# Side-chain replacements in a minibinder against arsenate reductase

The target is arsenate reductase from Gammaproteobacteria.

Target sequence: MQVIYNPKCSKCRALEKELDSHEVNWEKLTYLETGISSERIAELFEQYEGDWRDLVREKESVFKEAGLNPKDMSQNEMMAFLVEHPIAIQRPIVIKGKQIIIARDEARIKEAID

Starting binder sequence: MSRRERLRELAKAYEEEVFRYARRGESEGVEELVERMRRDFSDEPEFMEALNEAKGLDLQRALARIFVALLRLRRR

No binding measurements enter this account, and every structure and outcome in it is a computed prediction.

## The binder's fourth and first helices

Leu71Phe, in helix 4 of the binder, was predicted to bind more weakly than the starting design. Neither sequence could be placed reliably on the target, so the loss could not be traced to particular contacts. Phenylalanine is as hydrophobic as leucine but larger and flatter, and it may have fitted this position less well. Leu71 was retained.

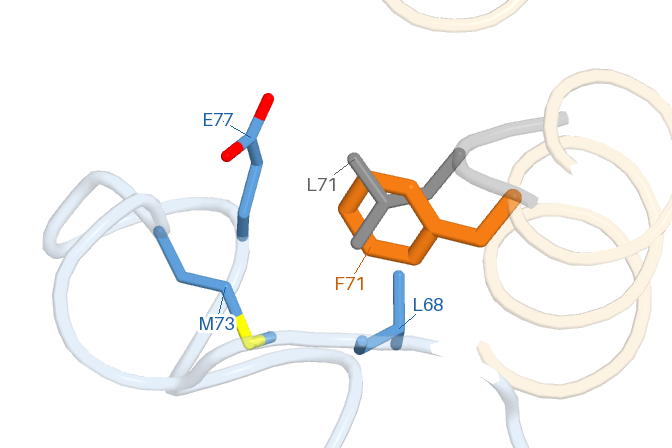
Binder Leu71Phe is shown with target Leu68, Met73 and Glu77, with the old side chain in gray, the new one in orange and target residues in blue, as in all close-ups. These views use one predicted model apiece and draw its polar contacts as dashes; a bond that most other predictions lack is treated as absent in the text.

The Glu15Pro mutant, altered in binder helix 1, underperformed the starting design in silico. Its position on the target was again uncertain, leaving no contacts to compare. Proline lacks the amide hydrogen needed for helical hydrogen bonding and restricts the backbone, so a distorted helix was a plausible cause. The result therefore said little about the value of the glutamate's charge, and the replacement was dropped.

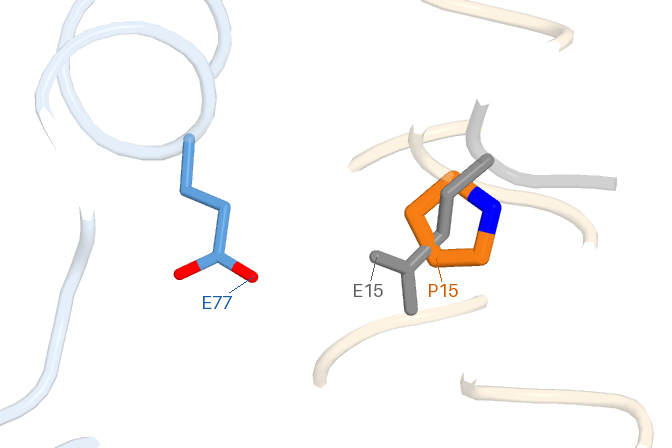
Binder Glu15Pro is shown with target Glu77.

Phe67Leu, in binder helix 4, was predicted to be tolerated, with affinity close to that of the starting design. It exchanged an aromatic ring for a smaller aliphatic group while keeping the position hydrophobic. The mutant's binding mode remained unresolved, so the tie was weak evidence about what this position needed. Phe67 stayed.

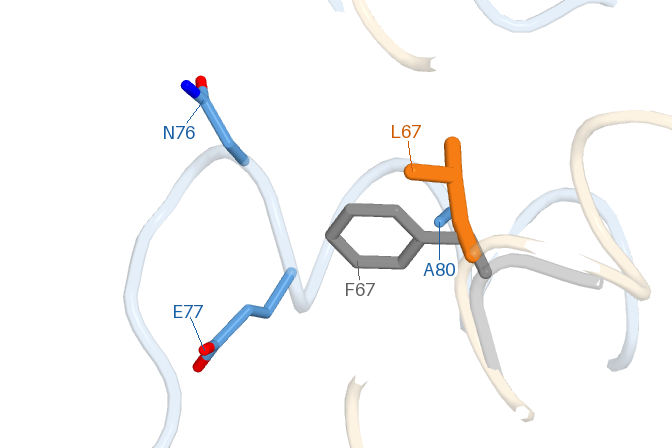
Binder Phe67Leu is shown with target Asn76, Glu77 and Ala80.

With Phe67Tyr at the same binder position, predicted affinity was also essentially unchanged. Tyrosine kept the ring and added a hydroxyl capable of hydrogen bonding, but no dependable arrangement of the two proteins emerged in which to look for a partner. The starting sequence remained the best design so far.

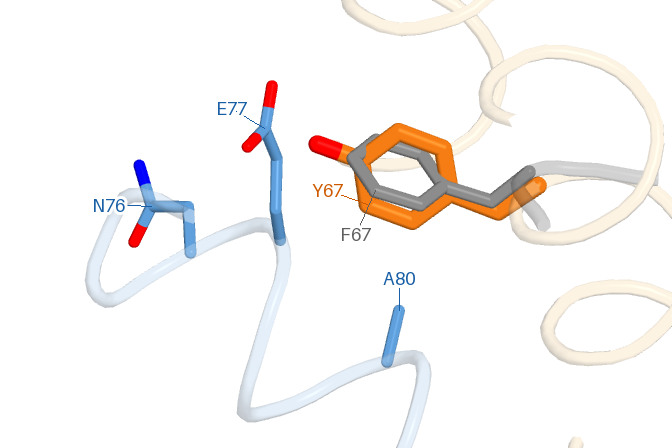
Binder Phe67Tyr is shown with target Asn76, Glu77 and Ala80.

Arg65Gln, also in binder helix 4, was predicted to impair binding relative to the starting design. The replacement left a shorter polar side chain with no positive charge. Lost attraction to acidic groups on the target was one possibility, although neither complex was defined well enough to show it. The arginine was kept.

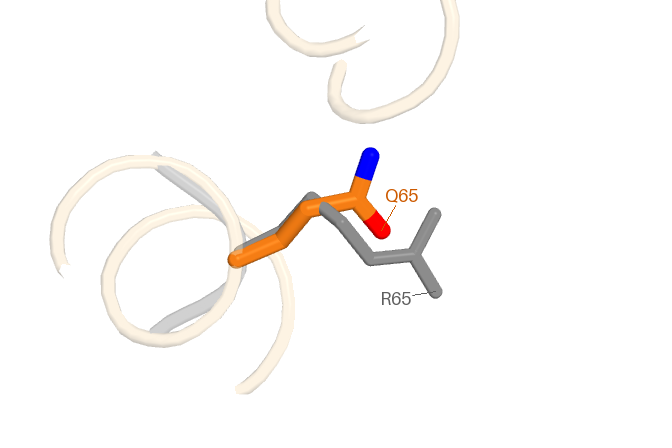
Binder Arg65Gln is shown with the old binder laid onto the new pose and no target residue close enough to be drawn.

## Binder helix 3 and the face of helix 4

Gly56Glu, in binder helix 3, was predicted to be advantageous relative to the starting design. The binder now took up a recognizable position on the target, yet Glu56 itself formed no persistent contact across the interface. Its effect was thus probably indirect. Glycine leaves a backbone flexible and is a poor helix former, whereas glutamate favors helices and may have steadied the binder's fold. The replacement was carried forward, and this mutant became the best design so far.

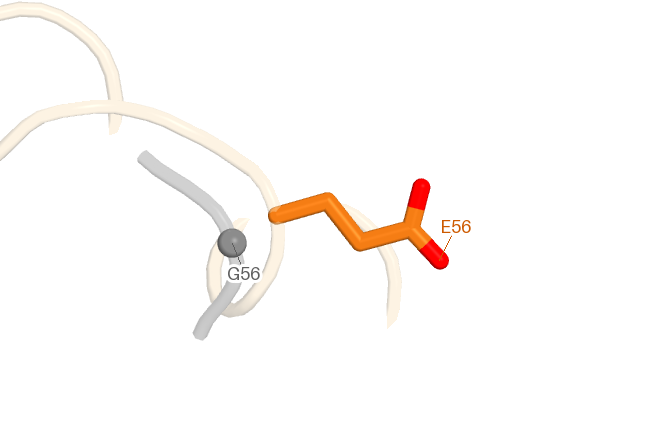
Binder Gly56Glu is shown, with no target residue near enough to be drawn.

For Arg72Tyr, in binder helix 4, predicted affinity was far lower than for the best design so far. Arg72 had donated a hydrogen bond to the backbone of target Ala66 and had lain against target Ala66 and Leu68. With tyrosine, the complex could no longer be modelled with confidence. Arginine suits a site like this because its flexible aliphatic stem can cover nonpolar groups while its tip reaches a backbone carbonyl. A rigid, uncharged ring presumably could not do both, and Arg72 was retained.

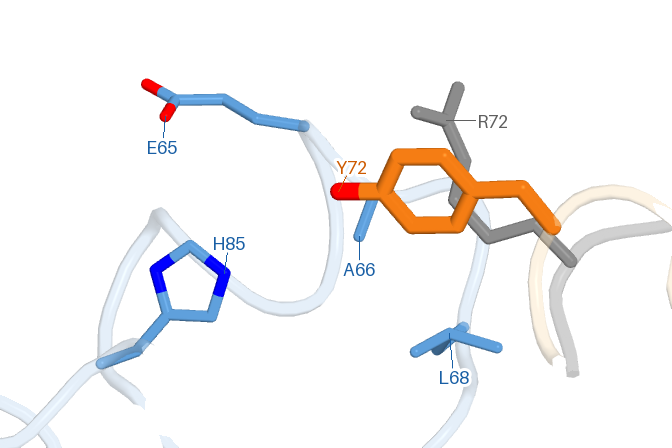
Binder Arg72Tyr is shown with target Glu65, Ala66, Leu68 and His85.

Ala64Ile, on the same binder helix, was predicted to be damaging relative to the best design so far. The methyl group of Ala64 had rested against target Val83 and Glu84, whereas the isoleucine mutant had no well-defined placement. Where an alanine already reaches the opposite surface, there may be little room for more. The bulky, branched side chain probably held the two helices apart, offsetting any benefit from its greater hydrophobicity. Alanine was kept.

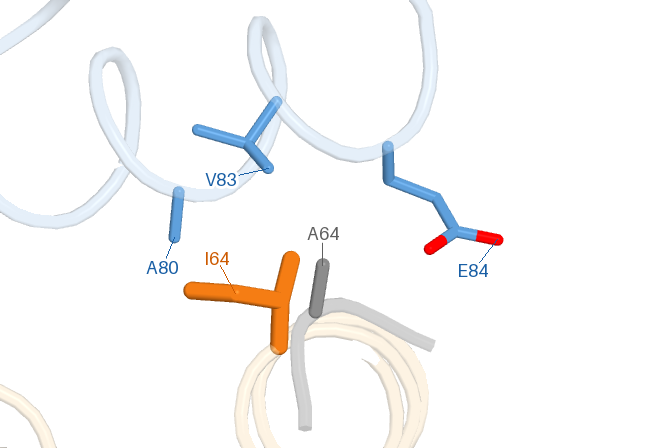
Binder Ala64Ile is shown with target Ala80, Val83 and Glu84.

The Phe47Val mutant, altered in binder helix 3, outperformed the best design so far in silico by a wide margin. Neither phenylalanine nor valine at this position engaged the target consistently. A new hydrogen bond appeared elsewhere, between binder Gln60 and the backbone of target Ser38. The smaller side chain may have let the binder's helices settle differently and brought Gln60 within reach, although the contacts did not establish that mechanism. Val47 was carried forward alongside Glu56.

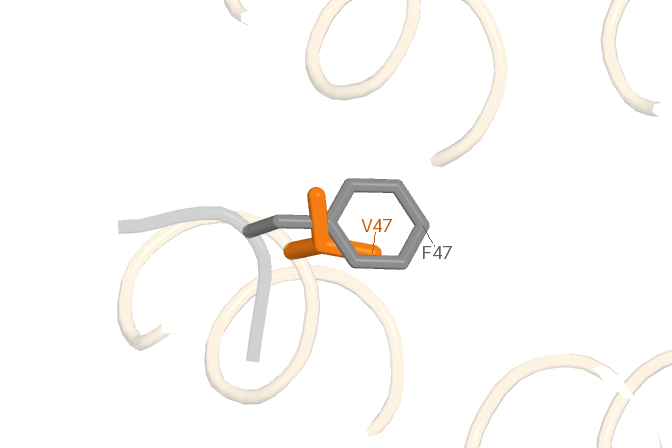
Binder Phe47Val is shown, with no target residue within drawing distance.

## The surface around target Asn76 and Glu77

Phe19Leu, in binder helix 1, was predicted to bind more weakly than the best design so far, now Phe47Val + Gly56Glu. The ring of Phe19 had spanned target Asn76 and Met79, while leucine reached only Asn76. Aromatic rings pair well with the polarizable side chain of methionine, and losing that contact was a likely cause. Binder Gln60 gained a hydrogen bond to the side chain of target Ser38 in this mutant, but this evidently did not compensate. Phe19 was retained.

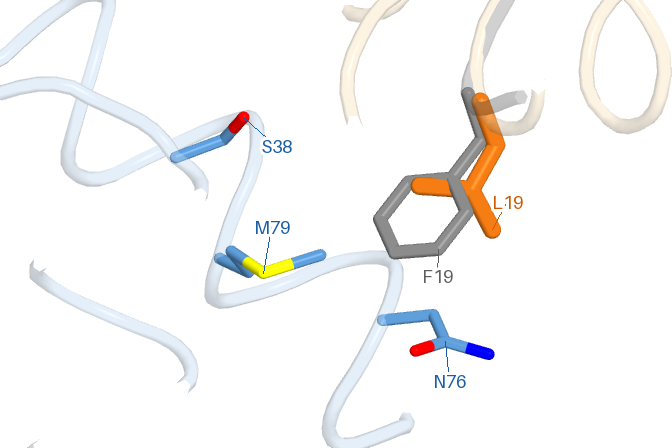
Binder Phe19Leu is shown with target Ser38, Asn76 and Met79.

Arg75Lys, near the end of binder helix 4, left predicted affinity about where it was in the best design so far. Arg75 had contacted target Leu68, hydrogen-bonded to the backbone of target Asp72 and formed a salt bridge with target Glu77. Lysine preserved only the Leu68 contact. The polar interactions therefore appeared to add little on balance, perhaps because water competes effectively for exposed groups at the end of a helix. With no gain, the replacement was not adopted.

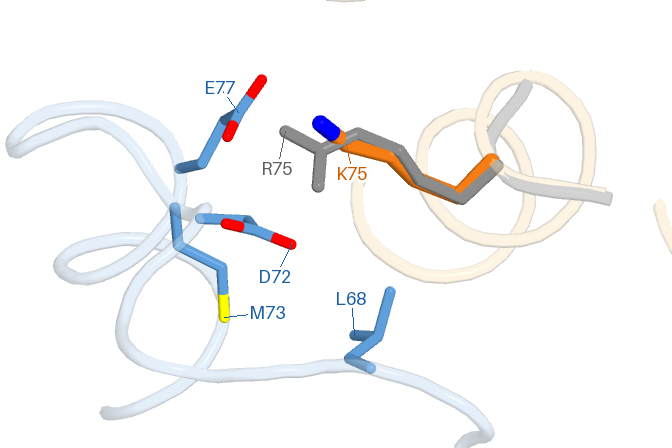
Binder Arg75Lys is shown with target Leu68, Asp72, Met73 and Glu77.

At the neighboring binder position, Arg74Ala was predicted to impair binding compared with the best design so far. Arg74 had formed a salt bridge with target Glu77, and alanine had no lasting contact with the target. This ion pair seemed to matter more than the one Arg75 made with the same glutamate. The comparison was imperfect, however, because alanine removed both length and charge, whereas lysine at position 75 had kept the charge. Arg74 stayed.

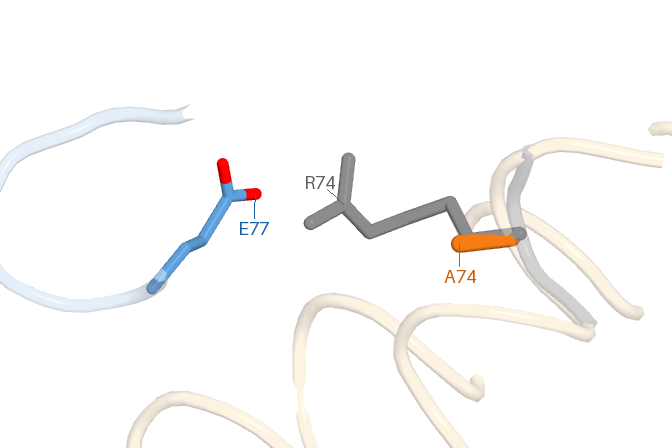
Binder Arg74Ala is shown with target Glu77.

Phe67Trp, in binder helix 4, was predicted to be severely damaging relative to the best design so far. Phe67 had sat against target Glu77 and Ala80, and with tryptophan the binder lost its defined position. The small side chain of Ala80 lets a ring approach the target helix closely, but the broader indole probably exceeded the available space. A size limit would fit the earlier tolerance of leucine and tyrosine, though both were tested in a binder whose placement was uncertain. Phenylalanine was kept.

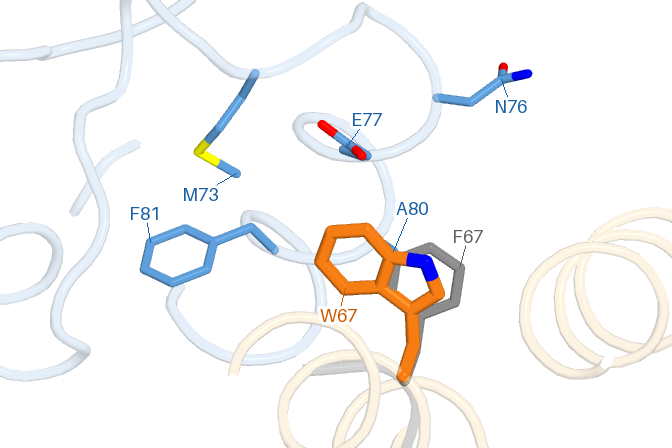
Binder Phe67Trp is shown with target Met73, Asn76, Glu77, Ala80 and Phe81.

## The Ser38 patch and the flanks of Glu77

Ala22Met, in binder helix 1, was predicted to bind much more tightly than the best design so far. Ala22 had only grazed target Ser38. The longer methionine reached target Ala80 and Val83, and its backbone formed a hydrogen bond with Ser38. Binder Gln60 also gained a hydrogen bond to the Ser38 side chain. That bond had appeared in the Phe19Leu mutant too, so it was unlikely to explain the gain alone. More probably, the flexible hydrophobic side chain filled a space that alanine had left empty and helped seat helix 1. Met22 was carried forward with Val47 and Glu56.

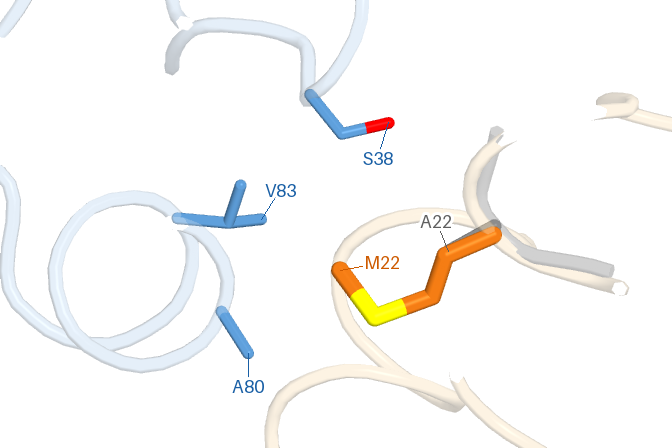
Binder Ala22Met is shown with target Ser38, Ala80 and Val83.

Met22Leu was predicted to be tolerated, performing about as well as the methionine-containing best design so far. Leucine kept the hydrogen bond from the binder backbone to target Ser38 and the contact with target Ala80. It no longer reached target Val83 and leaned against Ser38 instead. The three residues tried here suggested that the site rewarded a medium-sized hydrophobic side chain, with no strict need for sulfur or for the Val83 contact. Met22 remained in place.

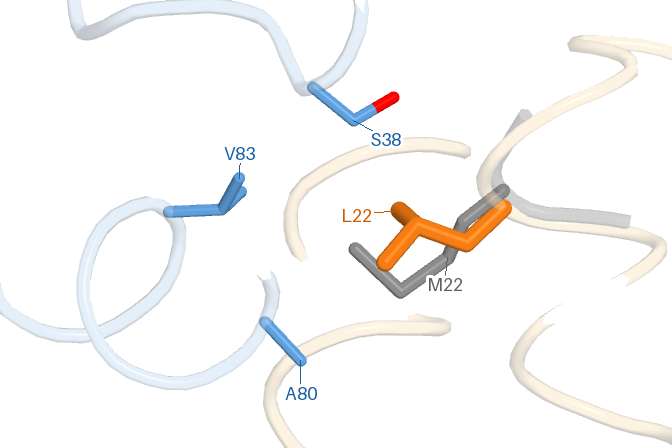
Binder Met22Leu is shown with target Ser38, Ala80 and Val83.

With Lys12Leu, in binder helix 1, predicted affinity was similar to that of the best design so far. Neither side chain maintained a contact with the target. The loss of charge thus broke no stable interaction across the interface, and the added hydrophobic surface apparently had nothing on the target to cover. The replacement was not carried forward.

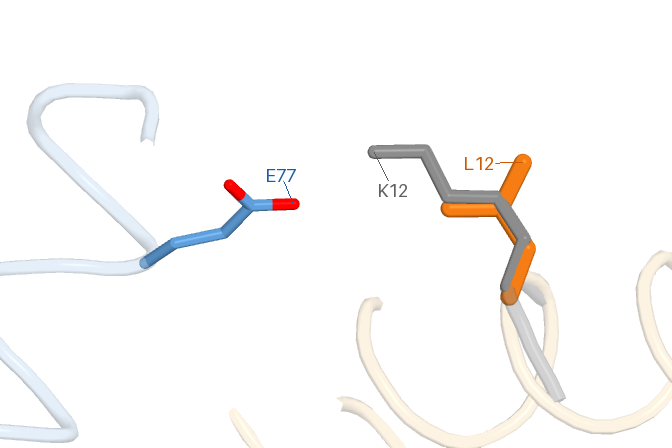
Binder Lys12Leu is shown with target Glu77.

Arg75Gln, in binder helix 4, roughly matched the best design so far in silico. Like lysine, glutamine retained the contact with target Leu68 but lost the hydrogen bond to the target Asp72 backbone and the salt bridge with target Glu77. Because glutamine is neutral, the result suggested that even the positive charge was dispensable here. All three side chains contacted Leu68, but whether that contact was needed went untested. Arg75 was kept.

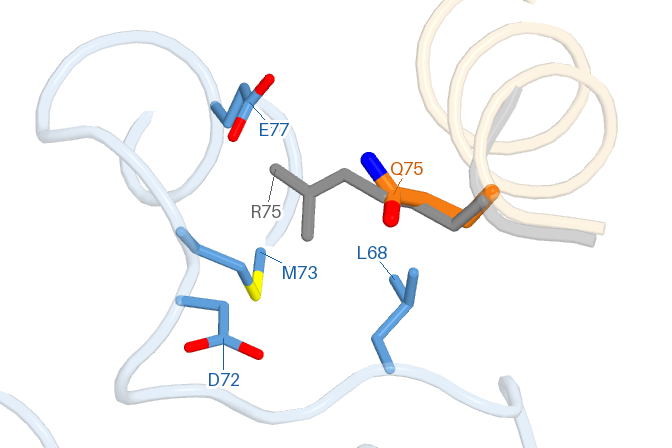
Binder Arg75Gln is shown with target Leu68, Asp72, Met73 and Glu77.

## The final complex

The best design overall was Ala22Met + Phe47Val + Gly56Glu. Its predicted affinity was far higher than that of the starting design, and its interface was modelled with confidence.

Final binder sequence: MSRRERLRELAKAYEEEVFRYMRRGESEGVEELVERMRRDFSDEPEVMEALNEAKELDLQRALARIFVALLRLRRR

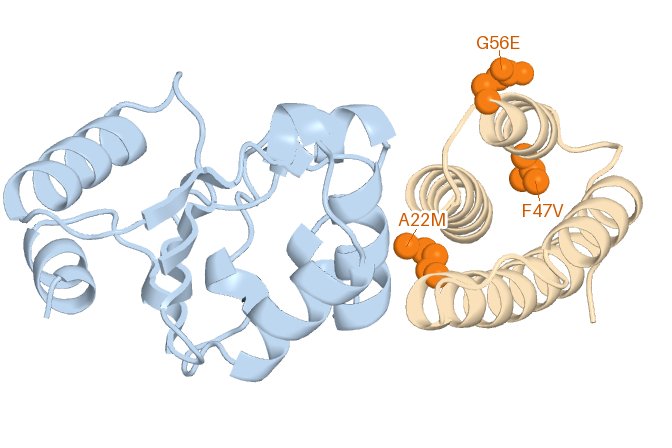
The whole final complex is shown with the target in pale blue, the binder in pale orange and the side chains that differ from the start as orange spheres.

## What this target wants from a binder

The predictions favored a binder that laid helices 4 and 1 against the target helix spanning Asn76 to Glu84. Nonpolar side chains of matched size formed the center: Ala64 against target Val83 and Glu84, Phe67 against target Glu77 and Ala80, Val68 against target Phe81 and Glu84, and Leu71 against target Leu68 and Glu77. On helix 1, the models preferred phenylalanine at position 19, over target Asn76 and Met79, and methionine or leucine at position 22, beside target Ala80.

Around this center, the predictions favored arginines at binder positions 65 and 74, paired with target Glu84 and Glu77 respectively, and at position 72, hydrogen-bonded to the backbone of target Glu65 and Ala66. Binder Gln60 held target Ser38 through hydrogen bonds and lay against Ser37, although neither Gln60 nor Val68 was varied. Binder positions 12 and 75 accepted the alternatives tried. Val47 and Glu56 were favored without steady contacts of their own, suggesting that the binder's fold also mattered.

The predictions argued against extra bulk in the form of isoleucine at binder position 64, tryptophan at 67 or phenylalanine at 71, and against giving up Phe19, Arg65, Arg72 or Arg74. Proline at position 15 was also disfavored. Binder Glu15 remained close to the like-charged target Glu77, and whether a neutral or basic helix-forming residue would serve better there was left open.